Fitting an antibody to an arginine-rich patch

An arginine on a helix sits at the center of this site, with the antibody's aromatic rings and acidic side chains gathered around it. The target is a D-isomer specific 2-hydroxyacid dehydrogenase catalytic domain-containing protein, possibly just one domain of it. The binder is an antibody Fv, with its heavy chain (HC) and light chain (LC) each numbered sequentially. All structures and binding outcomes here come from computation, not measurement.

Target sequence: MTVSTELKDYVLDLYHPDALDLIQNIPGIQAILPGDPRMGTWHSDADGLMVRSDSRLTERDFAKAQRLRVVVKQDVGVDNIDLNAAKKRSITVHNTPLSTGH

Starting design: VH: EVQLVESGGGLVQPGGSLRLSCAASGYTFTNHFMNWVRQAPGKGLEWVGWIYTGNGATTYAADFKRRFTFSLDTSKSTAYLQMNSLRAEDTAVYYCAKDPPPDDPHGEFMDVWGQGTLVTVSS VL: DIQMTQSPSSLSASVGDRVTITCSASQDINKYLNWYQQKPGKAPKVLIYFANKLQSGVPSRFSGSGSGTDFTLTISSLQPEDFATYYCQQTNKSPYTFGQGTKVEIK

Backbone model:
């Protein structure tokens, strides 16, 4: 395992403020939130993604991603995420619908 | 001024191999999806797959993934299609075609195509 | 794989006619559908992407509509240069399949 002082997690969809507070306080993780100017660069340096149902993650997205290892989906279902493409590239997808707060 | 030029087509016997080239010019070659599409004589278009010129990642339609291999030489701005174990049904015009830069979430289409190169597989 | 079915397979029309071509997907593809034009002996050329967005340099007589499974390409007033074969293509899920084509002939 490469030792890193900070991992980058991009939050691609709108989350409840309570959930954003939790995400922003995870030690060792830099959370990049919707509206941040860096949002357009997630393919190059994201270690993790947090998505809901509004974002689409395709085989092209997973092919472009350089560092991505984990995606956390916060809503029911995963049909907006190409699971086979993630698996092909050793990217883990977790579905946590109970954490949406909606 | 953006241009894609395929070459390397020709006549080959069944079971043979052939490598097609797609030379790109007039744009920054890296960080684009390069598609291969074929069209048998008198038939429609068939998507073969793509290679991402940023890192060499590939996807193939299922019928091709055991016999066809995509590769790149980024120093020559060139994509390659290696075809092995060729069959008569592989006879087609082969196109390379690029997507626009992948920063538009709606930009999943082939905006520039080459002229095509004919592969004939015949005994 | 997602099957794309175009209708009609061919049609003949006069200059000035309104032409409509349909494309049906075997499953929901949202709006991830493109339309290409191919003239004899030439490579295809994109006209419409994301169901209804007109590519730069394409005349405004071309338009696209639809979402889900049913899509339409419309040429509002057919011109002599519109003699071609038209293909739809879905890009929702690999493989990115094409319809079988619709040949448009000018009377």
């Amino acid at each position: 395992m490469t030792v890193s002082t900070e991992l980058k997690d991009y939050v691609l969809d709108l989350y409840h403020p309570d959930a954003l507070d939790l995400i922003q306080n995870i030690p060792g993780i830099q959370a990049i939130l919707p509206g941040d100017p860096r949002m357009g660069t997630w393919h190059s340096d994201a270690d993790g993604l947090m998505v809901r149902s509004d974002s689409r993650l395709t085989e092209r997205d997973f092919a472009k991603a350089q560092r991505l290892r984990v995606v956390v989906k916060q809503d029911v279902g995963v049909d907006n995420i190409d699971l086979n493409a993630a698996k092909k590239r050793s990217i883990t997808v977790h579905n946590t619908p109970l954490s949406t707060g909606h | 001024e953006v241009q894609l030029v395929e070459s390397g087509g020709g006549l080959v016997q069944p079971g043979g191999s052939l490598r097609l080239s797609c030379a790109a010019s007039g744009y920054t070659f890296t960080n684009h999806f390069m598609n291969w599409v074929r069209q048998a004589p008198g038939k429609g278009l068939e998507w073969v797959g793509w290679i991402y010129t940023g890192n060499g990642a590939t996807t193939y339609a299922a019928d091709f993934k055991r016999r066809f291999t995509f590769s790149l030489d980024t120093s020559k701005s060139t994509a390659y299609l290696q075809m092995n174990s060729l069959r008569a049904e592989d006879t087609a015009v082969y196109y390379c075609a690029k997507d626009p830069p992948p920063d538009d979430p709606h930009g999943e289409f082939m905006d520039v195509w080459g002229q095509g190169t004919l592969v004939t597989v015949s005994s | 794989d997602i099957q794309m079915t175009q209708s009609p397979s061919s049609l003949s029309a006069s200059v000035g006619d309104r032409v409509t071509i349909t494309c049906s997907a075997s499953q929901d593809i949202n709006k991830y559908l493109n339309w290409y034009q191919q003239k004899p002996g030439k490579a295809p050329k994109v006209l419409i992407y994301f169901a209804n967005k007109l590519q730069s340099g394409v005349p405004s007589r071309f338009s696209g509509s639809g979402s889900g499974t049913d899509f339409t390409l419309t040429i509002s007033s057919l011109q002599p240069e519109d003699f071609a074969t038209y293909y739809c293509q879905q890009t929702n899920k690999s493989p990115y399949t094409f319809g079988q084509g619709t040949k448009v002939e000018i009377k």

That arginine is the target's R60, which shares a helical stretch with E59, A63 and K64. The target's R56 lies in a loop nearby, and K88 and R89 on another helix. HC F33, W50 and Y52 cover the central stretch, while the light chain meets R56. Each step changes the running best, initially the starting design.

Step 1. If we make HC W50T, Y52D and E108Q with LC N92D, do we lose affinity?

Result: Yes, predicted affinity falls sharply. In the starting design, HC W50 rests on the target's E59, R60 and A63, and HC Y52 on K64. HC E108 forms a salt bridge with R56, which also hydrogen-bonds to the LC N92 backbone. The variant has no reliable placement on the target. Removing two large rings is a plausible cause, but no change is isolated.

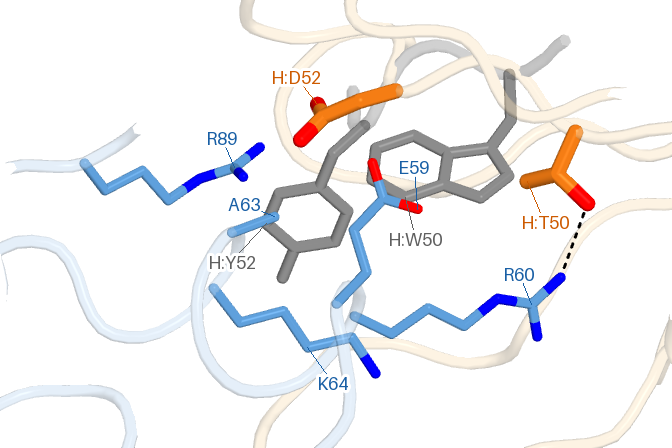
HC W50T and Y52D near target E59, R60, A63 and K64, with old side chains gray, new ones orange and target residues blue. Only one of the repeated predictions is pictured each time, with dashes for its possible hydrogen bonds; the text goes by what most predictions agree on, which may be fewer bonds.

Step 2. Compare LC Y32R with the running best: which binds more tightly?

Result: Neither; they are predicted to be about equivalent. The CDR-L1 tyrosine lies against the target's R56, and arginine does too, despite the like charge. Flat guanidinium groups can stack, which may offset the repulsion. The tyrosine stays for now.

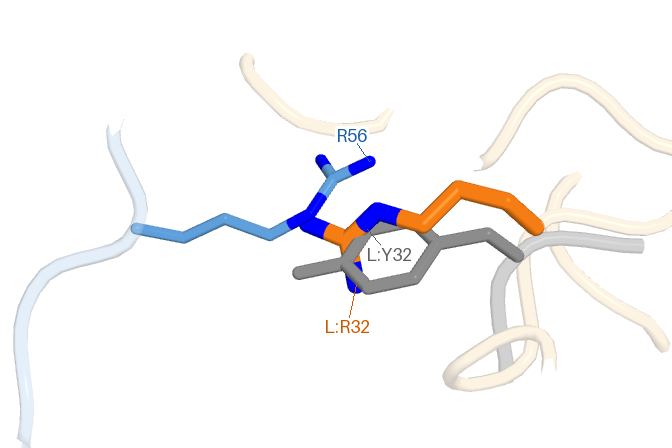
LC Y32R beside target R56.

Step 3. Does combining HC Y52D, T59Q and D99K with LC N92Y make the binder stick better?

Result: No, predicted binding is much worse. HC T59 originally hydrogen-bonds to the target's E59, and HC D99 pairs with R60. Lysine reverses that charge, while the ring over K64 is removed and LC 92 grows bulkier beside R56. No dependable complex emerges, and any of these could be responsible.

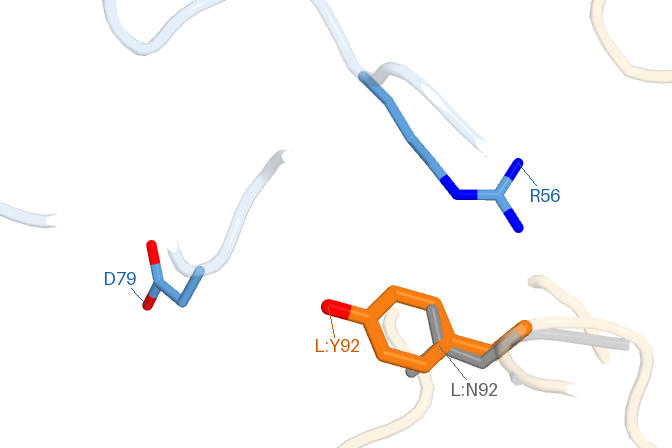
LC N92Y near target R56 and D79, overlaid on the earlier design's pose.

Step 4. If we make HC F33H, do we lose affinity?

Result: Yes, the predicted loss is large. This CDR-H1 phenylalanine touches the target's R60, A63 and K64, whereas the histidine variant cannot be placed with confidence. Arginine and lysine have hydrocarbon stems beneath their charged tips, and a nonpolar ring probably suits those better than a smaller, polar one.

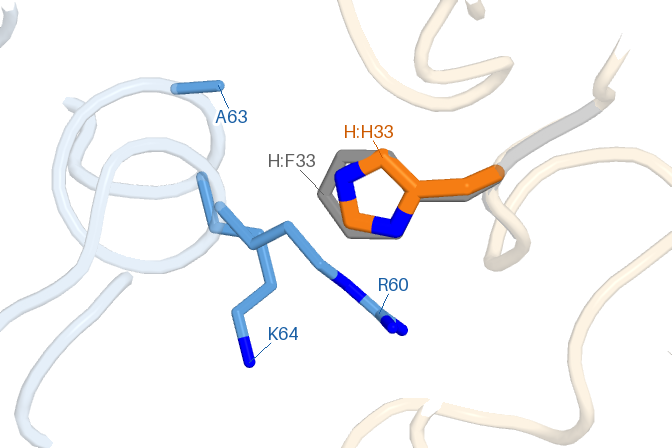
HC F33H near target R60, A63 and K64, overlaid on the earlier design's pose.

Step 5. Between HC W50R and the running best, which holds the target more tightly?

Result: The running best, by a wide predicted margin. The CDR-H2 tryptophan spreads across the target's E59, R60 and A63. Arginine could in principle pair with E59, but no convincing pose appears. It likely gives up too much flat surface while bringing positive charge toward R60.

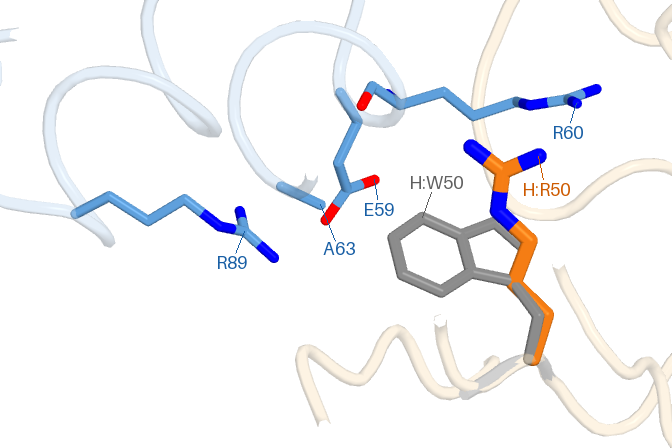
HC W50R near target E59, R60, A63 and R89, overlaid on the earlier design's pose.

Step 6. Do HC Y52F, N55D and E108R with LC T91Y improve the grip?

Result: No, modelled binding is far worse. Beforehand, HC N55 hydrogen-bonds to the backbone of the target's A63, and both HC E108 and the LC T91 backbone engage R56. The changes put a positive charge beside the target's arginines, remove hydrogen-bond donors at HC 52 and 55, and add bulk at LC 91. The pose becomes uncertain, with no single culprit identifiable.

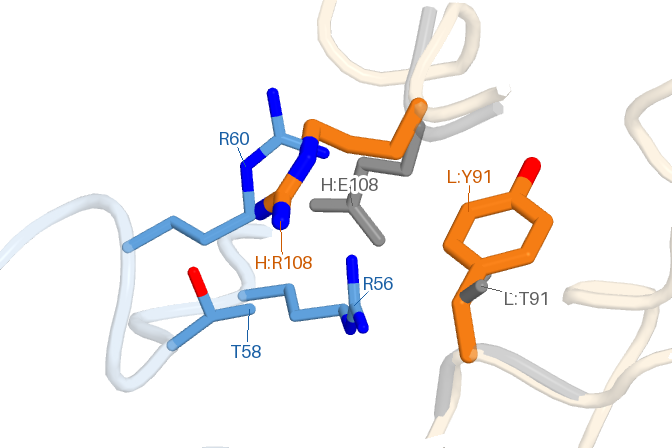
HC E108R and LC T91Y near target R56 and R60, overlaid on the earlier design's pose.

Step 7. If we make HC F33Q and A57F with LC Y32F and N92W, does affinity drop?

Result: Yes, it is predicted to drop steeply. The central HC F33 ring goes, a large ring replaces the alanine touching the target's A63, and both light-chain changes alter the surroundings of R56. No trustworthy pose results. Given step 4, losing the phenylalanine might be enough, though this combination cannot show it.

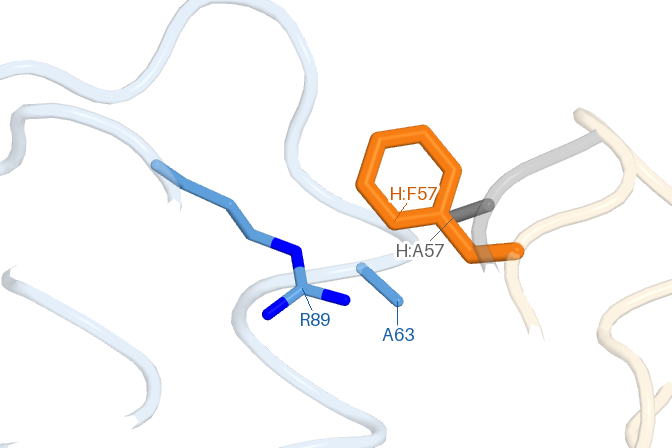
HC A57F near target A63 and R89.

Step 8. Compare HC Y52E with the running best: which binds more tightly?

Result: The running best is predicted to bind far more tightly. The CDR-H2 tyrosine lies against the target's K64. Glutamate offers that lysine an opposite charge, yet the variant finds no reliable binding position. The ring's packing seems more valuable than a possible salt bridge, although phenylalanine is never tested alone.

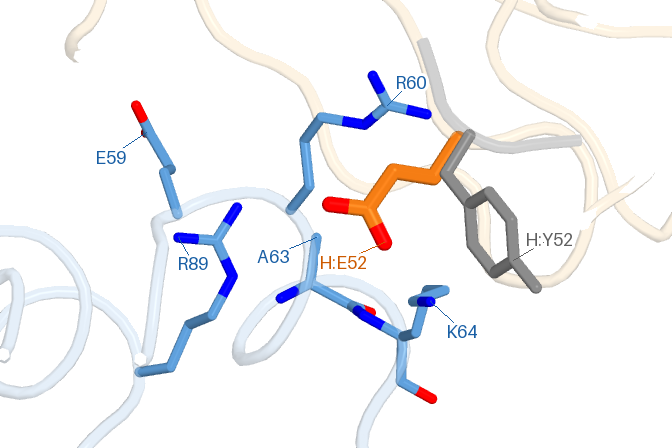
HC Y52E near target R60, A63 and K64, overlaid on the earlier design's pose.

Step 9. Does LC S94R make the binder stick better?

Result: No, computed binding is much worse. This CDR-L3 serine only grazes the target's E59, and with arginine the complex is no longer confidently modelled. So slight a contact does not explain the loss. Crowding, or repulsion from the target's K88, is possible.

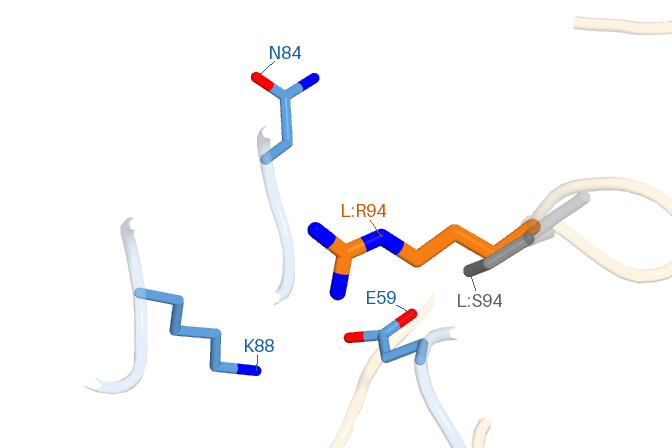
LC S94R near target E59, N84 and K88, overlaid on the earlier design's pose.

Step 10. If we make HC A57D, do we lose affinity?

Result: No, we gain predicted affinity. Like the alanine, this CDR-H2 aspartate touches the target's A63, but it also forms a salt bridge with R89. The new charge pair appears to outweigh HC W50 losing contact with A63. The variant becomes the running best.

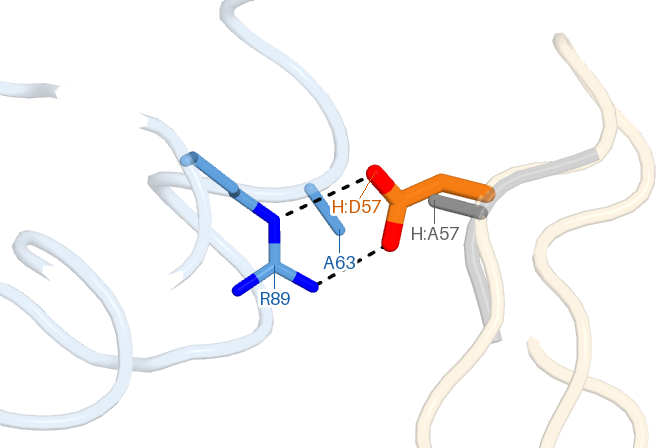
HC A57D with target A63 and R89.

Step 11. Set HC F33Y against the running best: which binds more tightly?

Result: The running best, and the predicted gap is large. Tyrosine adds only a hydroxyl to the ring that meets the target's R60, A63 and K64, yet no credible pose remains. Together with the histidine result, this suggests a snug spot that tolerates polar atoms poorly.

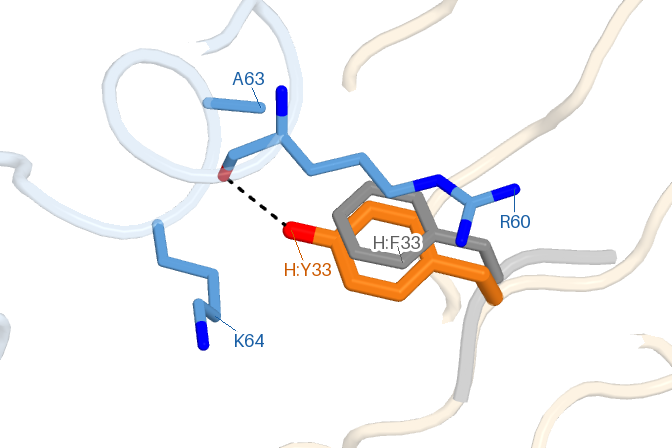
HC F33Y near target R60, A63 and K64.

Step 12. Does HC E108Q help the binder stick?

Result: Yes, it improves predicted binding. In the running best, this CDR-H3 glutamate forms salt bridges with the target's R56 and R60. Glutamine gives those up but still rests against R60, and HC D99 also loses its bridge to R60. Meanwhile, HC D104 gains a backbone hydrogen bond to R60, and LC Y96 a hydrogen bond to E59.

Burying charge costs favorable interactions with water, so a neutral amide may let this acidic loop settle more comfortably, though that is an inference. The change, which was also part of step 1, is carried forward.

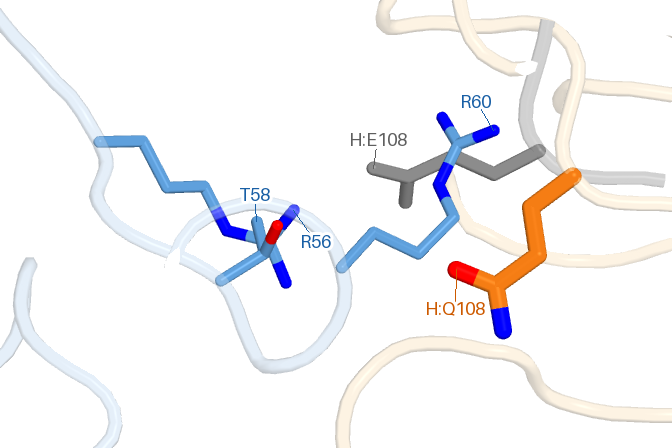
HC E108Q near target R56 and R60.

Step 13. If we make HC T58E, T59L, P102R and D104E, do we lose affinity?

Result: Yes, predicted affinity falls a long way. In the running best, the HC T58 backbone bonds to the target's K88, and HC T59 hydrogen-bonds with E59, K88 and R89. HC P102 nestles against R60 and K64, with HC D104 bonding to R60. The variant has no dependable pose. Leucine lacks threonine's hydroxyl, and arginine replaces a rigid proline beside positive residues, but their effects cannot be separated.

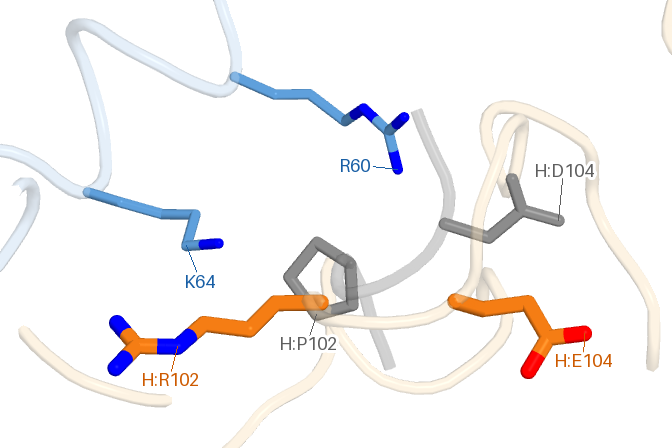
HC P102R and D104E near target R60 and K64, overlaid on the earlier design's pose.

Step 14. Compare HC H106N plus LC N30S, Y32R and K93Y with the running best: which binds more tightly?

Result: The variant does, according to the prediction. LC 93 goes from barely reaching the target's D82 to packing against it. LC R32 stays against R56, with like charges close and the tyrosine's hydrogen bond gone. HC 106 loses a faint touch on R60, and LC 30 makes no steady contact either way. Elsewhere, HC N55 gains packing on Q66, while HC P102 loses its backbone bond to K64.

The new tyrosine is a tempting explanation, since LC Y32R made little difference alone in an earlier background, but the credit belongs to the set. All four changes are kept.

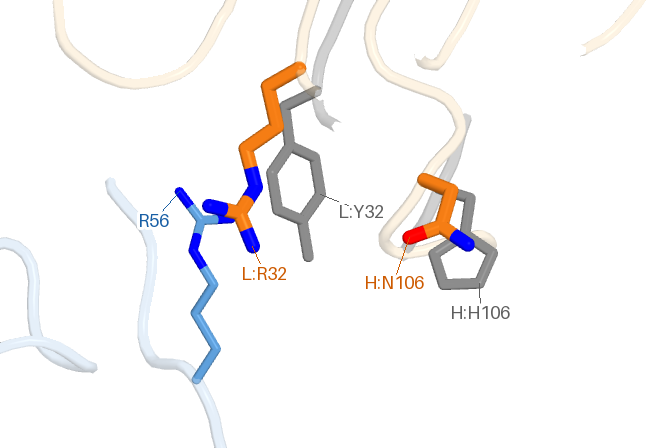
LC Y32R and HC H106N near target R56.

Step 15. Does HC N55D make the binder stick better?

Result: No, predicted binding is much worse. The CDR-H2 asparagine hydrogen-bonds to the backbone of the target's A63 and touches Q66. Aspartate keeps the Q66 contact and adds a hydrogen bond there, and HC D99 regains its bridge to R60, but the A63 bond disappears. Aspartate cannot donate to a backbone carbonyl as an amide can, which may explain the loss. Asparagine stays.

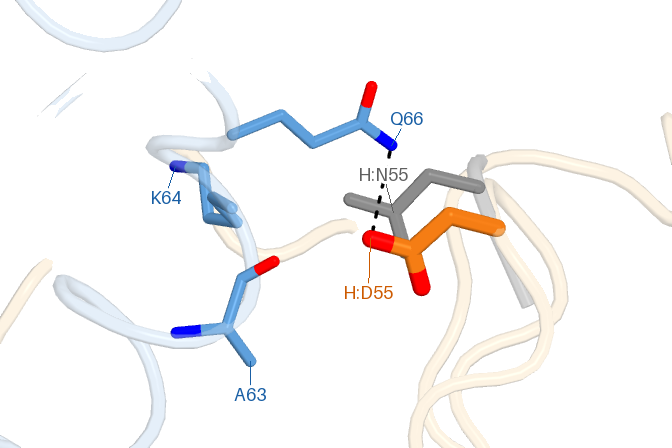
HC N55D near target A63, K64 and Q66.

The best design overall is the one from step 14, carrying HC A57D, H106N and E108Q with LC N30S, Y32R and K93Y. Its interface is confidently modelled, and it is predicted to bind far better than the start.

Final design: VH: EVQLVESGGGLVQPGGSLRLSCAASGYTFTNHFMNWVRQAPGKGLEWVGWIYTGNGDTTYAADFKRRFTFSLDTSKSTAYLQMNSLRAEDTAVYYCAKDPPPDDPNGQFMDVWGQGTLVTVSS VL: DIQMTQSPSSLSASVGDRVTITCSASQDISKRLNWYQQKPGKAPKVLIYFANKLQSGVPSRFSGSGSGTDFTLTISSLQPEDFATYYCQQTNYSPYTFGQGTKVEIK

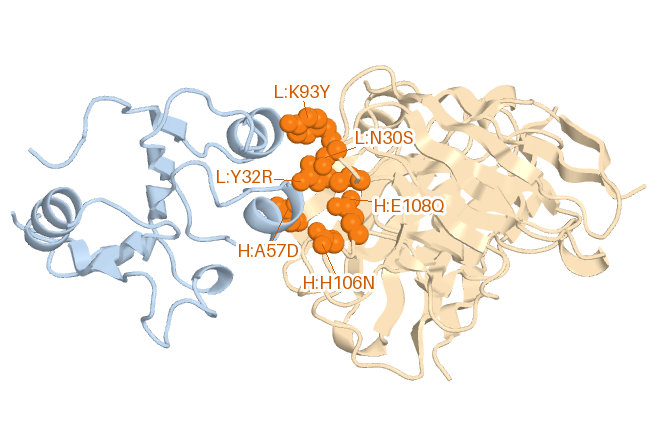
The whole final complex, with the target pale blue, the binder pale orange and side chains that differ from the start as orange spheres.

For this target, the predictions favor an aromatic core: phenylalanine at HC 33 against the target's R60 and A63, tryptophan at HC 50 against E59 and R60, and tyrosine at HC 52 against K64. Around it, they favor an amide at HC 55 for the A63 backbone, aspartate at HC 57 for R89, and neutral glutamine at HC 108 beside R60. HC T59, HC P102, LC N92 and LC Y93 supply further contacts, though their individual worth is untested, and LC 32 accepts tyrosine or arginine against R56.

The predictions argue against polar rings at HC 33, charges in place of the core aromatics, and arginine at LC 94. They also discourage adding acids simply because the site is positive: an acid helps where it reaches R89 and keeps its packing, but hurts where it replaces the ring on K64 or the donor to A63.